# Shaping a nanobody against a GIY-YIG nuclease

An arginine projects from a helix of our target, a GIY-YIG nuclease family protein from Cyanophyceae, offering both a charged tip and a hydrocarbon stem. Nearby strands present a largely hydrophobic surface.

Target: MGSPHLEAERARLLQLIHGIRRSGSIAPINVWISPVPKGKYLYYKLSSKNPEYKNQHLGKAGSEKYRDWRSRIQRREVLTELEQQLSMLQALIDRQAVADIEIPEE

Starting nanobody: QLQLVESGGGLVQAGGSLRLSCTASGSVFQMGWFRQGPGKEREFVAVINIKRGREYYVDSVKGRFTISRDNAKNTLYLQMNSLKSEDTAVYYCAADGWDYGPGLDYWGKGTRVTVSS

Here is the predicted structure of the unmutated complex.
């Protein structure tokens, strides 16, 4: 027994999260795209503390490797934001449930 | 569609300073400055990763130029100090948006910087 508005919003967030997870691969949390200047030109590589991903070359902007990893990182960043929103919303739902128990209705 | 609006160009004497601004109309993954001098190809100047805050510069401007961002105003800056005649160029703001494309898909119209001796 909680707020119907909060439960509806939780369901919406869960649906968004599910959709993104089904849409493609998700980059690991410690992998980033880093620019690699070479004279007047800009190239890209993966940066990571994980040796599996460290220093993989992606080429110039627009290359297939660059676009693929950009999409994986984009999905990760959106998911991270949504999961943070879900966690905050769940805490609010839980606090309201506790308040309902502690204050009997008349 | 993401739009980029530059300002701040002008005429300045060698050794002087100038600050360029670029306001983006939406969310961006990376933003940067490029320039094209008379009779030259467009070249990279500086780029900043918005999420990570890391800055990258071409060697010829290191120590003289500083790229920065005001997240509240969604505005990118380029502080240019100790200007030299070789810095004369049209400066372009460019961005990599989150929406699609090959990357660095969005470009401003440019702002002219002229450094006189």
């Amino acid at each position: 027994m909680g707020s119907p508005h909060l439960e509806a919003e939780r369901a919406r967030l869960l649906q968004l999260i599910h959709g993104i997870r089904r849409s493609g691969s998700i980059a690991p949390i410690n992998v980033w795209i880093s620019p690699v200047p070479k004279g007047k030109y800009l190239y890209y590589k993966l940066s990571s503390k994980n040796p599996e991903y460290k220093n993989q070359h992606l080429g110039k902007a627009g290359s297939e490797k660059y676009r693929d990893w950009r999409s994986r990182i984009q999905r990760r960043e959106v998911l991270t934001e949504l999961e943070q929103q879900l966690s905050m919303l769940q805490a609010l739902i839980d606090r309201q449930a506790v308040a309902d128990i502690e204050i009997p209705e008349e | 569609q993401l739009q980029l609006v530059e300002s701040g160009g002008g005429l300045v004497q060698a050794g002087g300073s100038l600050r360029l601004s670029c306001t983006a109309s939406g969310s961006v993954f990376q933003m940067g400055w490029f320039r094209q001098g008379p009779g030259k190809e467009r070249e990279f100047v500086a780029v900043i990763n918005i999420k990570r805050g890391r800055e990258y510069y071409v060697d010829s401007v290191k120590g003289r130029f500083t790229i920065s961002r005001d997240n509240a105003k969604n505005t990118l800056y380029l502080q240019m100090n100790s200007l030299k005649s070789e810095d004369t160029a049209v400066y372009y703001c460019a961005a990599d948006g989150w929406d699609y494309g090959p990357g660095l898909d969005y470009w401003g119209k440019g702002t002219r910087v002229t450094v006189s001796s």

Every structure and binding outcome here is computed rather than measured. Numbering is sequential along each chain, and mutations always belong to the nanobody, whose binding loops are CDR1, CDR2 and CDR3. Each variant builds on the current lead, initially the starting nanobody.

## p.Phe29Leu, p.Arg52Lys, p.Trp98Tyr, p.Gly103Leu

Phe29 (CDR1) touches target Ile33, and Arg52 (CDR2) target Trp32. In CDR3, Trp98 meets target Ile73 and Gln74, while Gly103 grazes the surface. Are these mutations worth keeping?

Result: No, predicted binding declines. No reliable pose emerges to explain why.

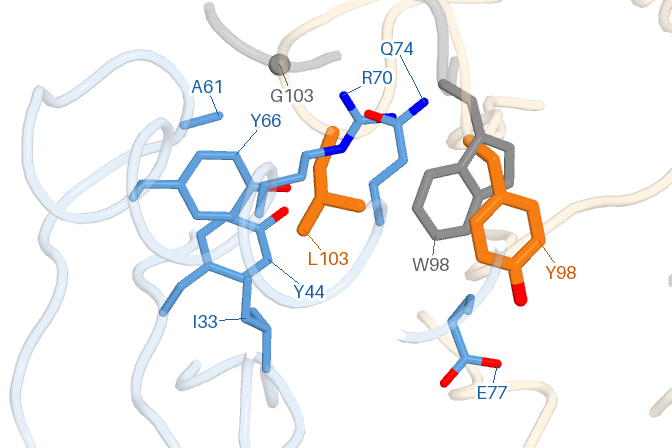
Mutations p.Trp98Tyr and p.Gly103Leu near target Tyr66 and Gln74, with old side chains gray, new ones orange and target residues blue. In every panel, a dashed line is a polar contact in that particular model; the discussion ignores those that don't recur across predictions.

## p.Gln30Arg, p.Trp98Tyr, p.Asp99Ser, p.Gly103Ser

Of these residues, only Trp98 rests firmly against the target. How does the bound state respond?

Result: It is predicted to be destabilised, with a pose too uncertain to interpret.

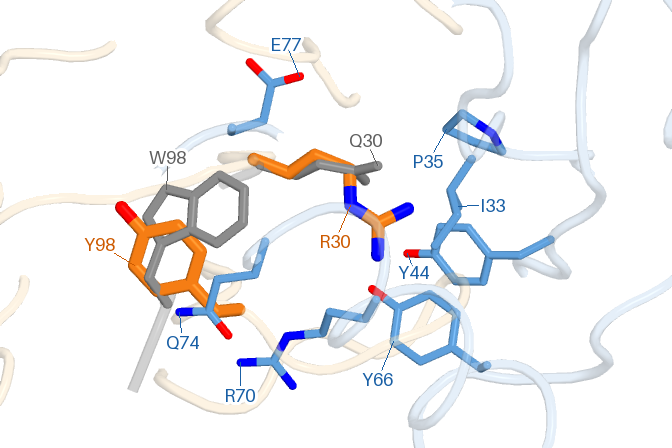
Mutations p.Trp98Tyr and p.Gln30Arg, overlaid on the earlier pose, near target Tyr44 and Gln74.

## p.Trp98Leu, p.Asp99Phe

Trp98 also hydrogen-bonds through its backbone to target Gln74, which Asp99 only brushes. Is affinity lost or gained?

Result: Neither, by prediction, so the current lead stays. Leu98 keeps the backbone bond and Phe99 reaches target Val78, suggesting that the tryptophan ring is replaceable here.

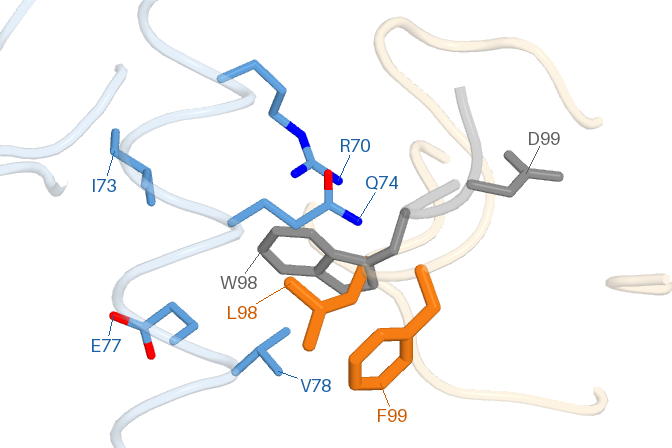
Mutations p.Trp98Leu and p.Asp99Phe near target Gln74 and Val78.

## p.Trp98Gln, p.Tyr100Asp, p.Gly101Ser, p.Gly103Ala

Trp98 lies against the helix, and Gly101's backbone bonds to target Arg70, which Tyr100 and Gly103 skim. What should we expect?

Result: Probably diminished binding. The modelled pose is unreliable, though losing two glycines may restrict the loop.

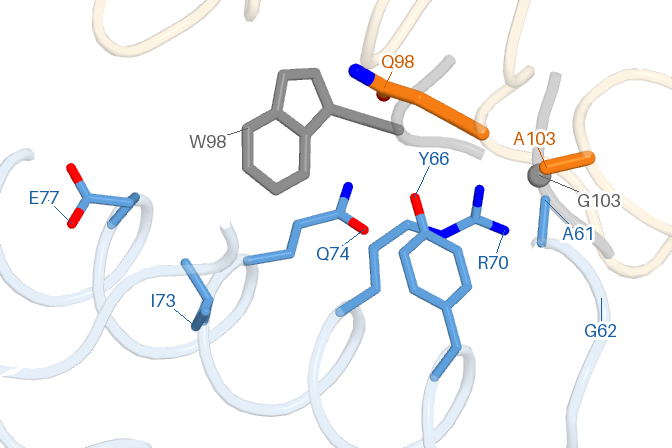
Mutations p.Trp98Gln and p.Gly103Ala near target Arg70 and Gln74.

## p.Phe29Tyr

The ring touching target Ile33 acquires a hydroxyl. Does binding match, exceed or fall short of the current lead's?

Result: Predicted binding matches it, and the mutation is set aside. Tyr29 meets target Trp32 instead, while binder Glu41 loses its salt bridge to target Lys40.

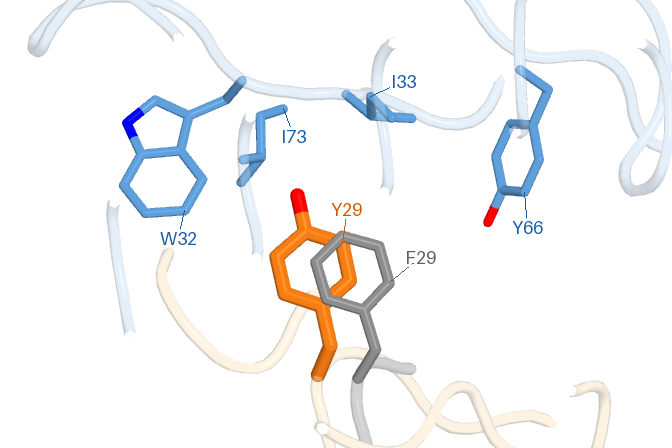
Mutation p.Phe29Tyr near target Trp32 and Ile33.

## p.Arg52Val, p.Asp96Glu, p.Gly97Ile, p.Trp98Tyr

In CDR3, Asp96 and Gly97 hold target Arg70 by salt bridge and backbone bond. Arg52 and Trp98 touch target Trp32 and Gln74. Should we adopt these mutations?

Result: No, computed binding declines, and without a dependable pose the cause stays open.

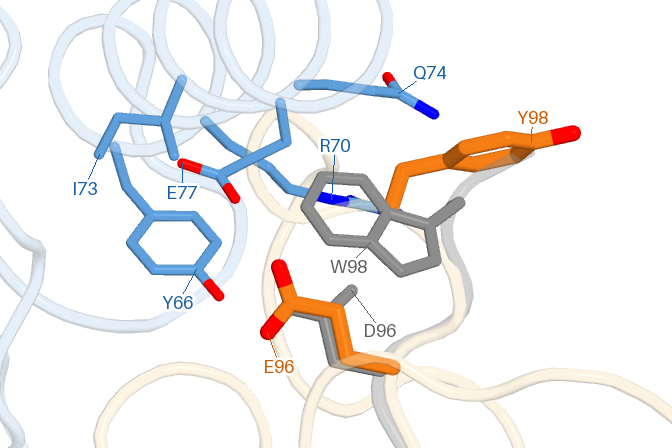
Mutations p.Trp98Tyr and p.Asp96Glu, overlaid on the earlier pose, near target Arg70 and Gln74.

## p.Gly97Trp

Gly97 bonds to target Arg70 through its backbone. What does a bulky replacement do to the bound state?

Result: Its predicted stability is about unaltered, and the current lead stays. The pose is uncertain, so we cannot say that tryptophan fits.

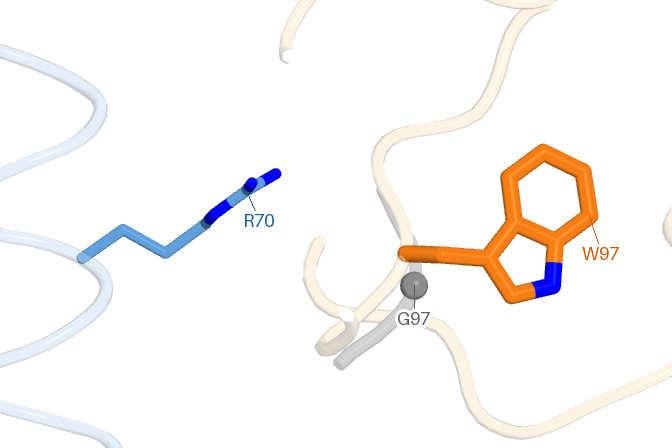
Mutation p.Gly97Trp near target Arg70.

## p.Asp99Glu, p.Pro102Ser

Asp99 brushes target Arg70 and Gln74, while Pro102 shares a backbone hydrogen bond with target Gly62. Does affinity fall or rise?

Result: Predicted affinity rises greatly, and this becomes the current lead. Both new residues make only light contact, but Gly101's backbone switches from target Arg70 to target Arg67 and Ser71, and binder Gln30 bonds to target Tyr44. Removing proline may let the loop resettle, although neither mutation is tested alone.

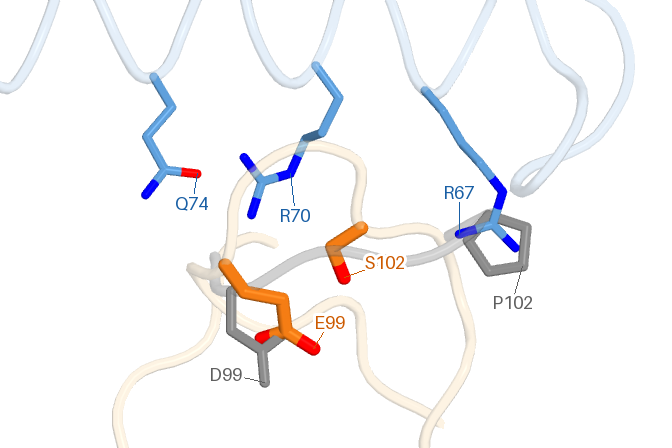
Mutations p.Pro102Ser and p.Asp99Glu near target Arg67 and Arg70, with the old binder overlaid on the new pose.

## p.Phe29Tyr, p.Lys51Arg, p.Asp96Glu, p.Trp98Leu

Phe29 now touches target Arg70 and Ile73, and Trp98 target Gln74 and Glu77. Lys51 pairs with target Glu77, and Asp96 with target Arg70. How does this variant compare?

Result: It exceeds the current lead in predicted binding and replaces it. Glu96 keeps the salt bridge and a hydrogen bond to target Tyr66 while adding packing against that ring, perhaps through its extra length. Tyr29 and Ser102 engage target Arg70, Arg51 meets target Trp32, and Leu98 keeps the backbone bond. Credit belongs to the group.

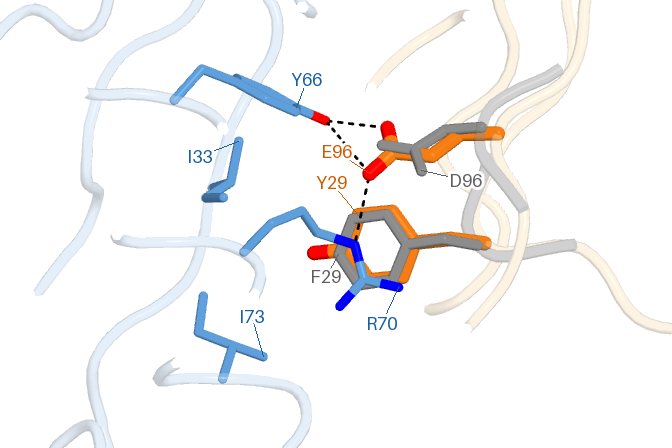
Mutations p.Asp96Glu and p.Phe29Tyr near target Tyr66 and Arg70.

## p.Arg51Trp, p.Glu99Leu, p.Tyr100Gly, p.Gly101Glu

Tyr100 now covers target Ser71, Gln74 and Arg75, beside Gly101's backbone bonds. Arg51 touches target Trp32, and Glu99 contacts little. Is this set worth keeping?

Result: No, predicted binding declines sharply. Trp51 adds packing, but Tyr100's contacts and Gly101's bonds vanish, plausibly loosening the grip on the helix.

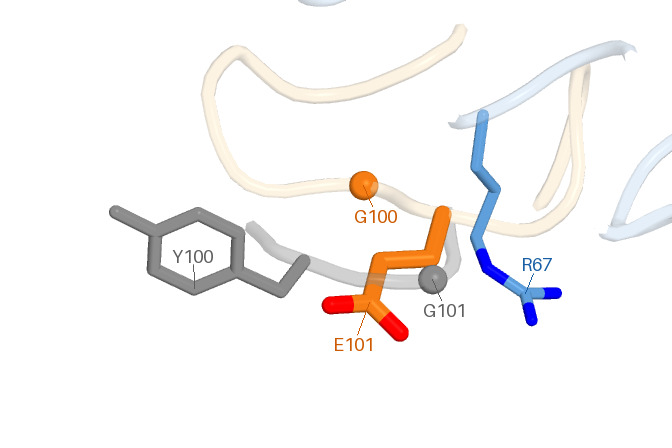
Mutations p.Tyr100Gly and p.Gly101Glu near target Arg67, with the old binder overlaid on the new pose.

## p.Leu104Phe

Leu104, late in CDR3, rests on target Ala61. How does a ring affect the bound state?

Result: It is strongly destabilised in the model. Phe104 makes only glancing contact and binder Tyr100 loses its packing, suggesting that the ring displaces the loop.

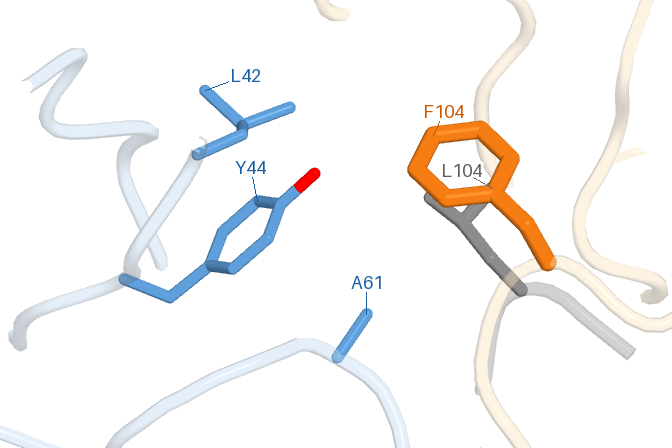
Mutation p.Leu104Phe near target Leu42, Tyr44 and Ala61.

## p.Gln30Asp, p.Val47Phe, p.Leu98His, p.Ser102Ile

Gln30 hydrogen-bonds to target Tyr44 and Tyr66, Leu98 to target Gln74, and Ser102 to target Arg70. Val47, just before CDR2, touches target Pro35 and Leu42. Is affinity gained or lost?

Result: Much predicted affinity is lost. Broken hydrogen bonds or crowding could be responsible, but no trustworthy pose shows it.

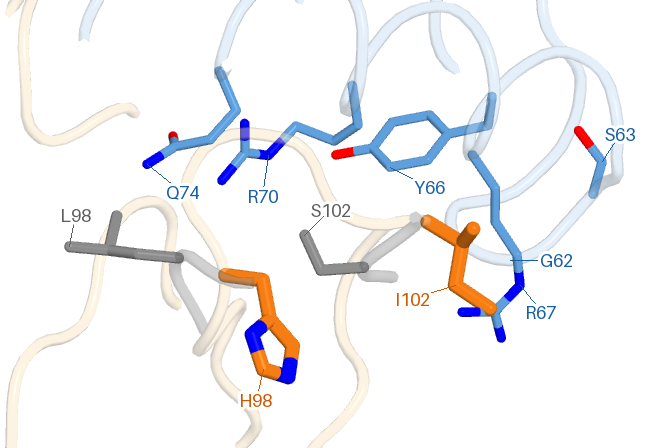
Mutations p.Ser102Ile and p.Leu98His, overlaid on the earlier pose, near target Arg70 and Gln74.

## p.Asn49Trp

Asn49 in CDR2 scarcely reaches target Ile33. What do we expect from tryptophan?

Result: Greatly diminished binding is expected. Trp49 contacts target Ile33 and Tyr44, but binder Glu43, Phe44 and Val47 lose contacts with target Lys40 or Leu42. The rigid ring may lever the framework away.

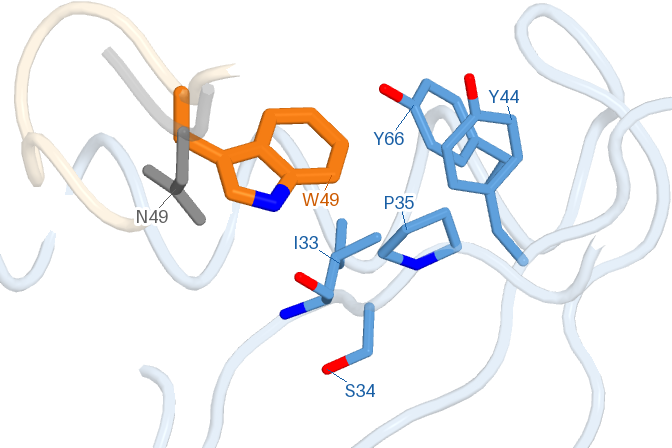
Mutation p.Asn49Trp near target Ile33 and Tyr44, with the old binder overlaid on the new pose.

## p.Asn49Met

The same lightly touching asparagine becomes methionine. Does binding match, exceed or fall short?

Result: Predicted binding exceeds the current lead's, and the mutation is carried forward. Met49 settles against target Pro35, and Leu104 gains a backbone bond to target Ala61. A flexible hydrophobic chain apparently fits where tryptophan disturbs its neighbours.

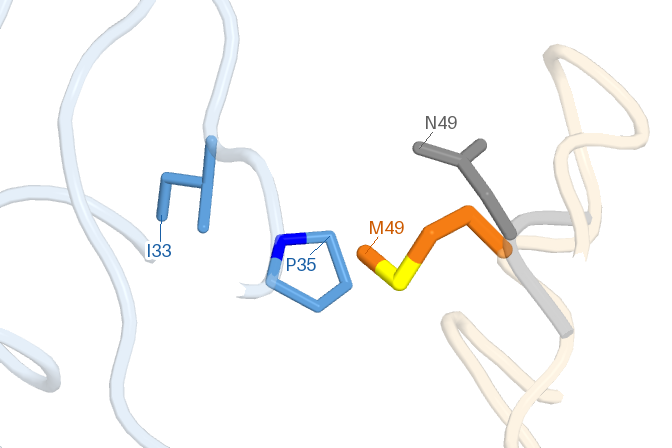
Mutation p.Asn49Met near target Ile33 and Pro35.

## p.Tyr29Trp, p.Gln30Ile, p.Glu96Tyr, p.Leu98Asn

The outgoing residues together hold target Tyr44, Tyr66, Arg70 and Gln74. Would you keep their replacements?

Result: No, predicted binding drops steeply. The pose is unresolved, though tyrosine cannot reproduce Glu96's salt bridge.

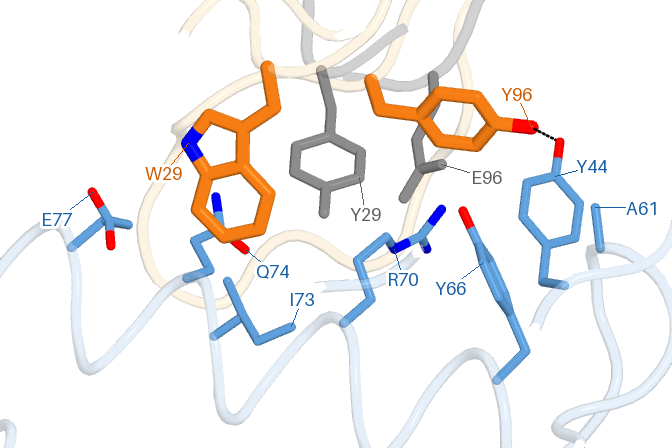
Mutations p.Glu96Tyr and p.Tyr29Trp near target Tyr66 and Arg70.

## p.Gly97Ser, p.Glu99Asn, p.Leu104Val, p.Asp105Gly

Gly97 bonds to target Arg70, which Glu99 grazes. Leu104 holds target Ala61, and Asp105 pairs with target Arg67. What happens to the bound state?

Result: Strong destabilisation is predicted. Both backbone bonds and the salt bridge disappear, probably unfastening CDR3 at both ends.

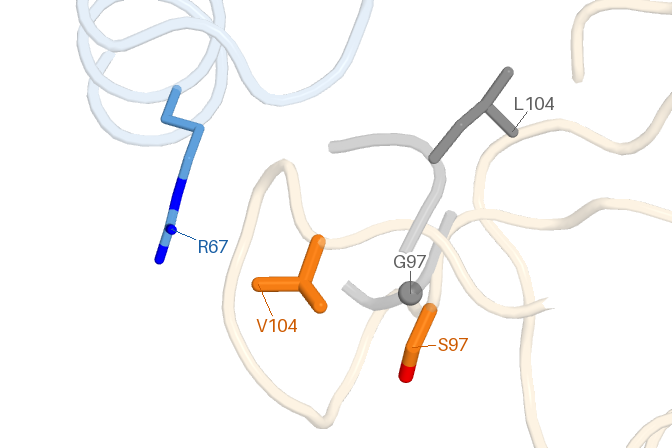
Mutations p.Leu104Val and p.Gly97Ser near target Arg67, with the old binder overlaid on the new pose.

## p.Gly101Arg, p.Asp105Lys

Gly101 and Asp105 both engage target Arg67. Which way does affinity move?

Result: Computed affinity falls. Arg101 leans on that arginine without the former backbone bonds, and Lys105 makes no lasting contact. Like charges may be repelling.

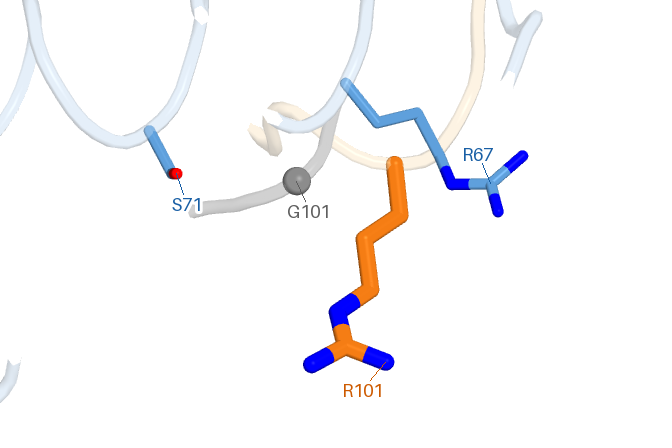
Mutation p.Gly101Arg near target Arg67 and Ser71.

## p.Tyr29Glu, p.Arg52Ile, p.Tyr56Ile, p.Leu98His

Tyr56, following CDR2, spans target Pro35 and Pro37. The others touch target Arg70, Trp32 and Gln74, respectively. What outcome is expected?

Result: Probably much weaker binding, by prediction. Glu29 pairs with target Arg70 and Ile52 keeps its packing, but Ile56 loses target Pro37, His98 disengages, and several CDR3 hydrogen bonds go. These losses seem to outweigh the new salt bridge.

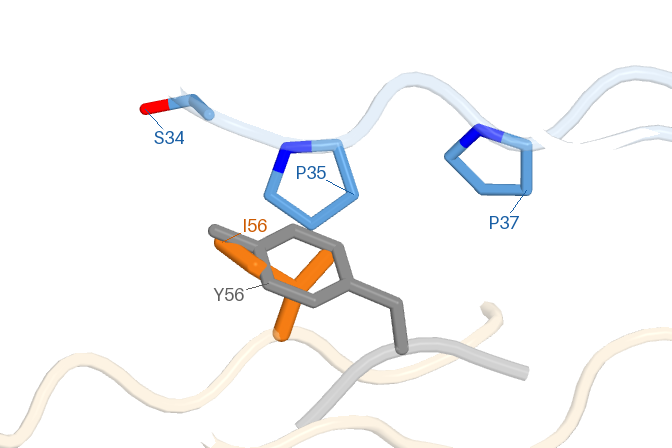
Mutation p.Tyr56Ile near target Pro35 and Pro37.

## p.Gly97Ser, p.Leu104Tyr

Gly97 and Leu104 make backbone bonds to target Arg70 and Ala61. Does this variant match, exceed or trail the current lead?

Result: Its predicted binding falls short. Ser97 keeps its bond, while Tyr104 trades its own for one to target Tyr44. Binder Tyr100 loses packing, again suggesting that a ring at 104 disturbs the loop.

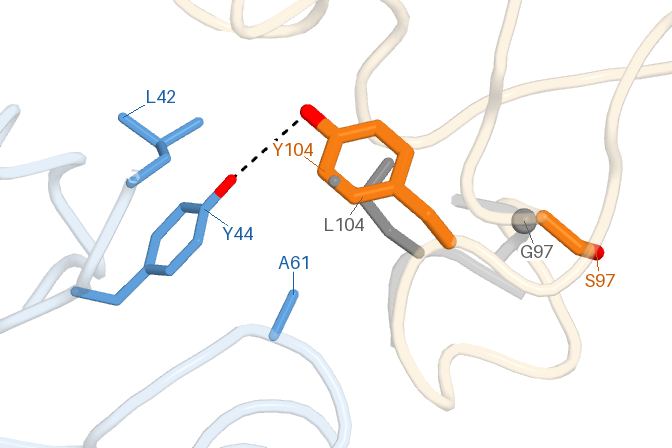
Mutations p.Leu104Tyr and p.Gly97Ser near target Tyr44 and Ala61.

## What this target wants

The best design carries p.Phe29Tyr, p.Asn49Met, p.Lys51Arg, p.Asp96Glu, p.Trp98Leu, p.Asp99Glu and p.Pro102Ser. Its interface is confidently modelled, and its predicted binding far exceeds the starting nanobody's.

Final nanobody: QLQLVESGGGLVQAGGSLRLSCTASGSVYQMGWFRQGPGKEREFVAVIMIRRGREYYVDSVKGRFTISRDNAKNTLYLQMNSLKSEDTAVYYCAAEGLEYGSGLDYWGKGTRVTVSS

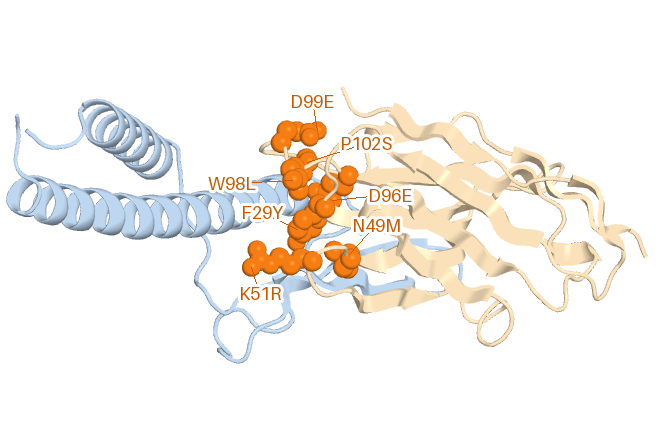
The final complex, with target pale blue, binder pale orange and mutated side chains as orange spheres.

Along the helix, the predictions favor acidic Glu96 and Asp105 opposite target Arg70 and Arg67, supported by the binder's aromatic Tyr29 and Tyr100, small polar Ser102, and backbone bonds from Gly97, Leu98 and Gly101. Binder Arg51 ends up paired with target Glu77.

On the strands, they favor the binder's hydrophobic Phe44, Val47, Met49 and Tyr56 over target Pro35, Pro37 and Leu42, with binder Gln30 hydrogen-bonding to target Tyr44.

They disfavor tryptophan at binder position 49 and rings at 104. Less certainly, since those mutations come in groups, they also disfavor losing the acids at 96 and 105 or replacing Tyr100 and Gly101.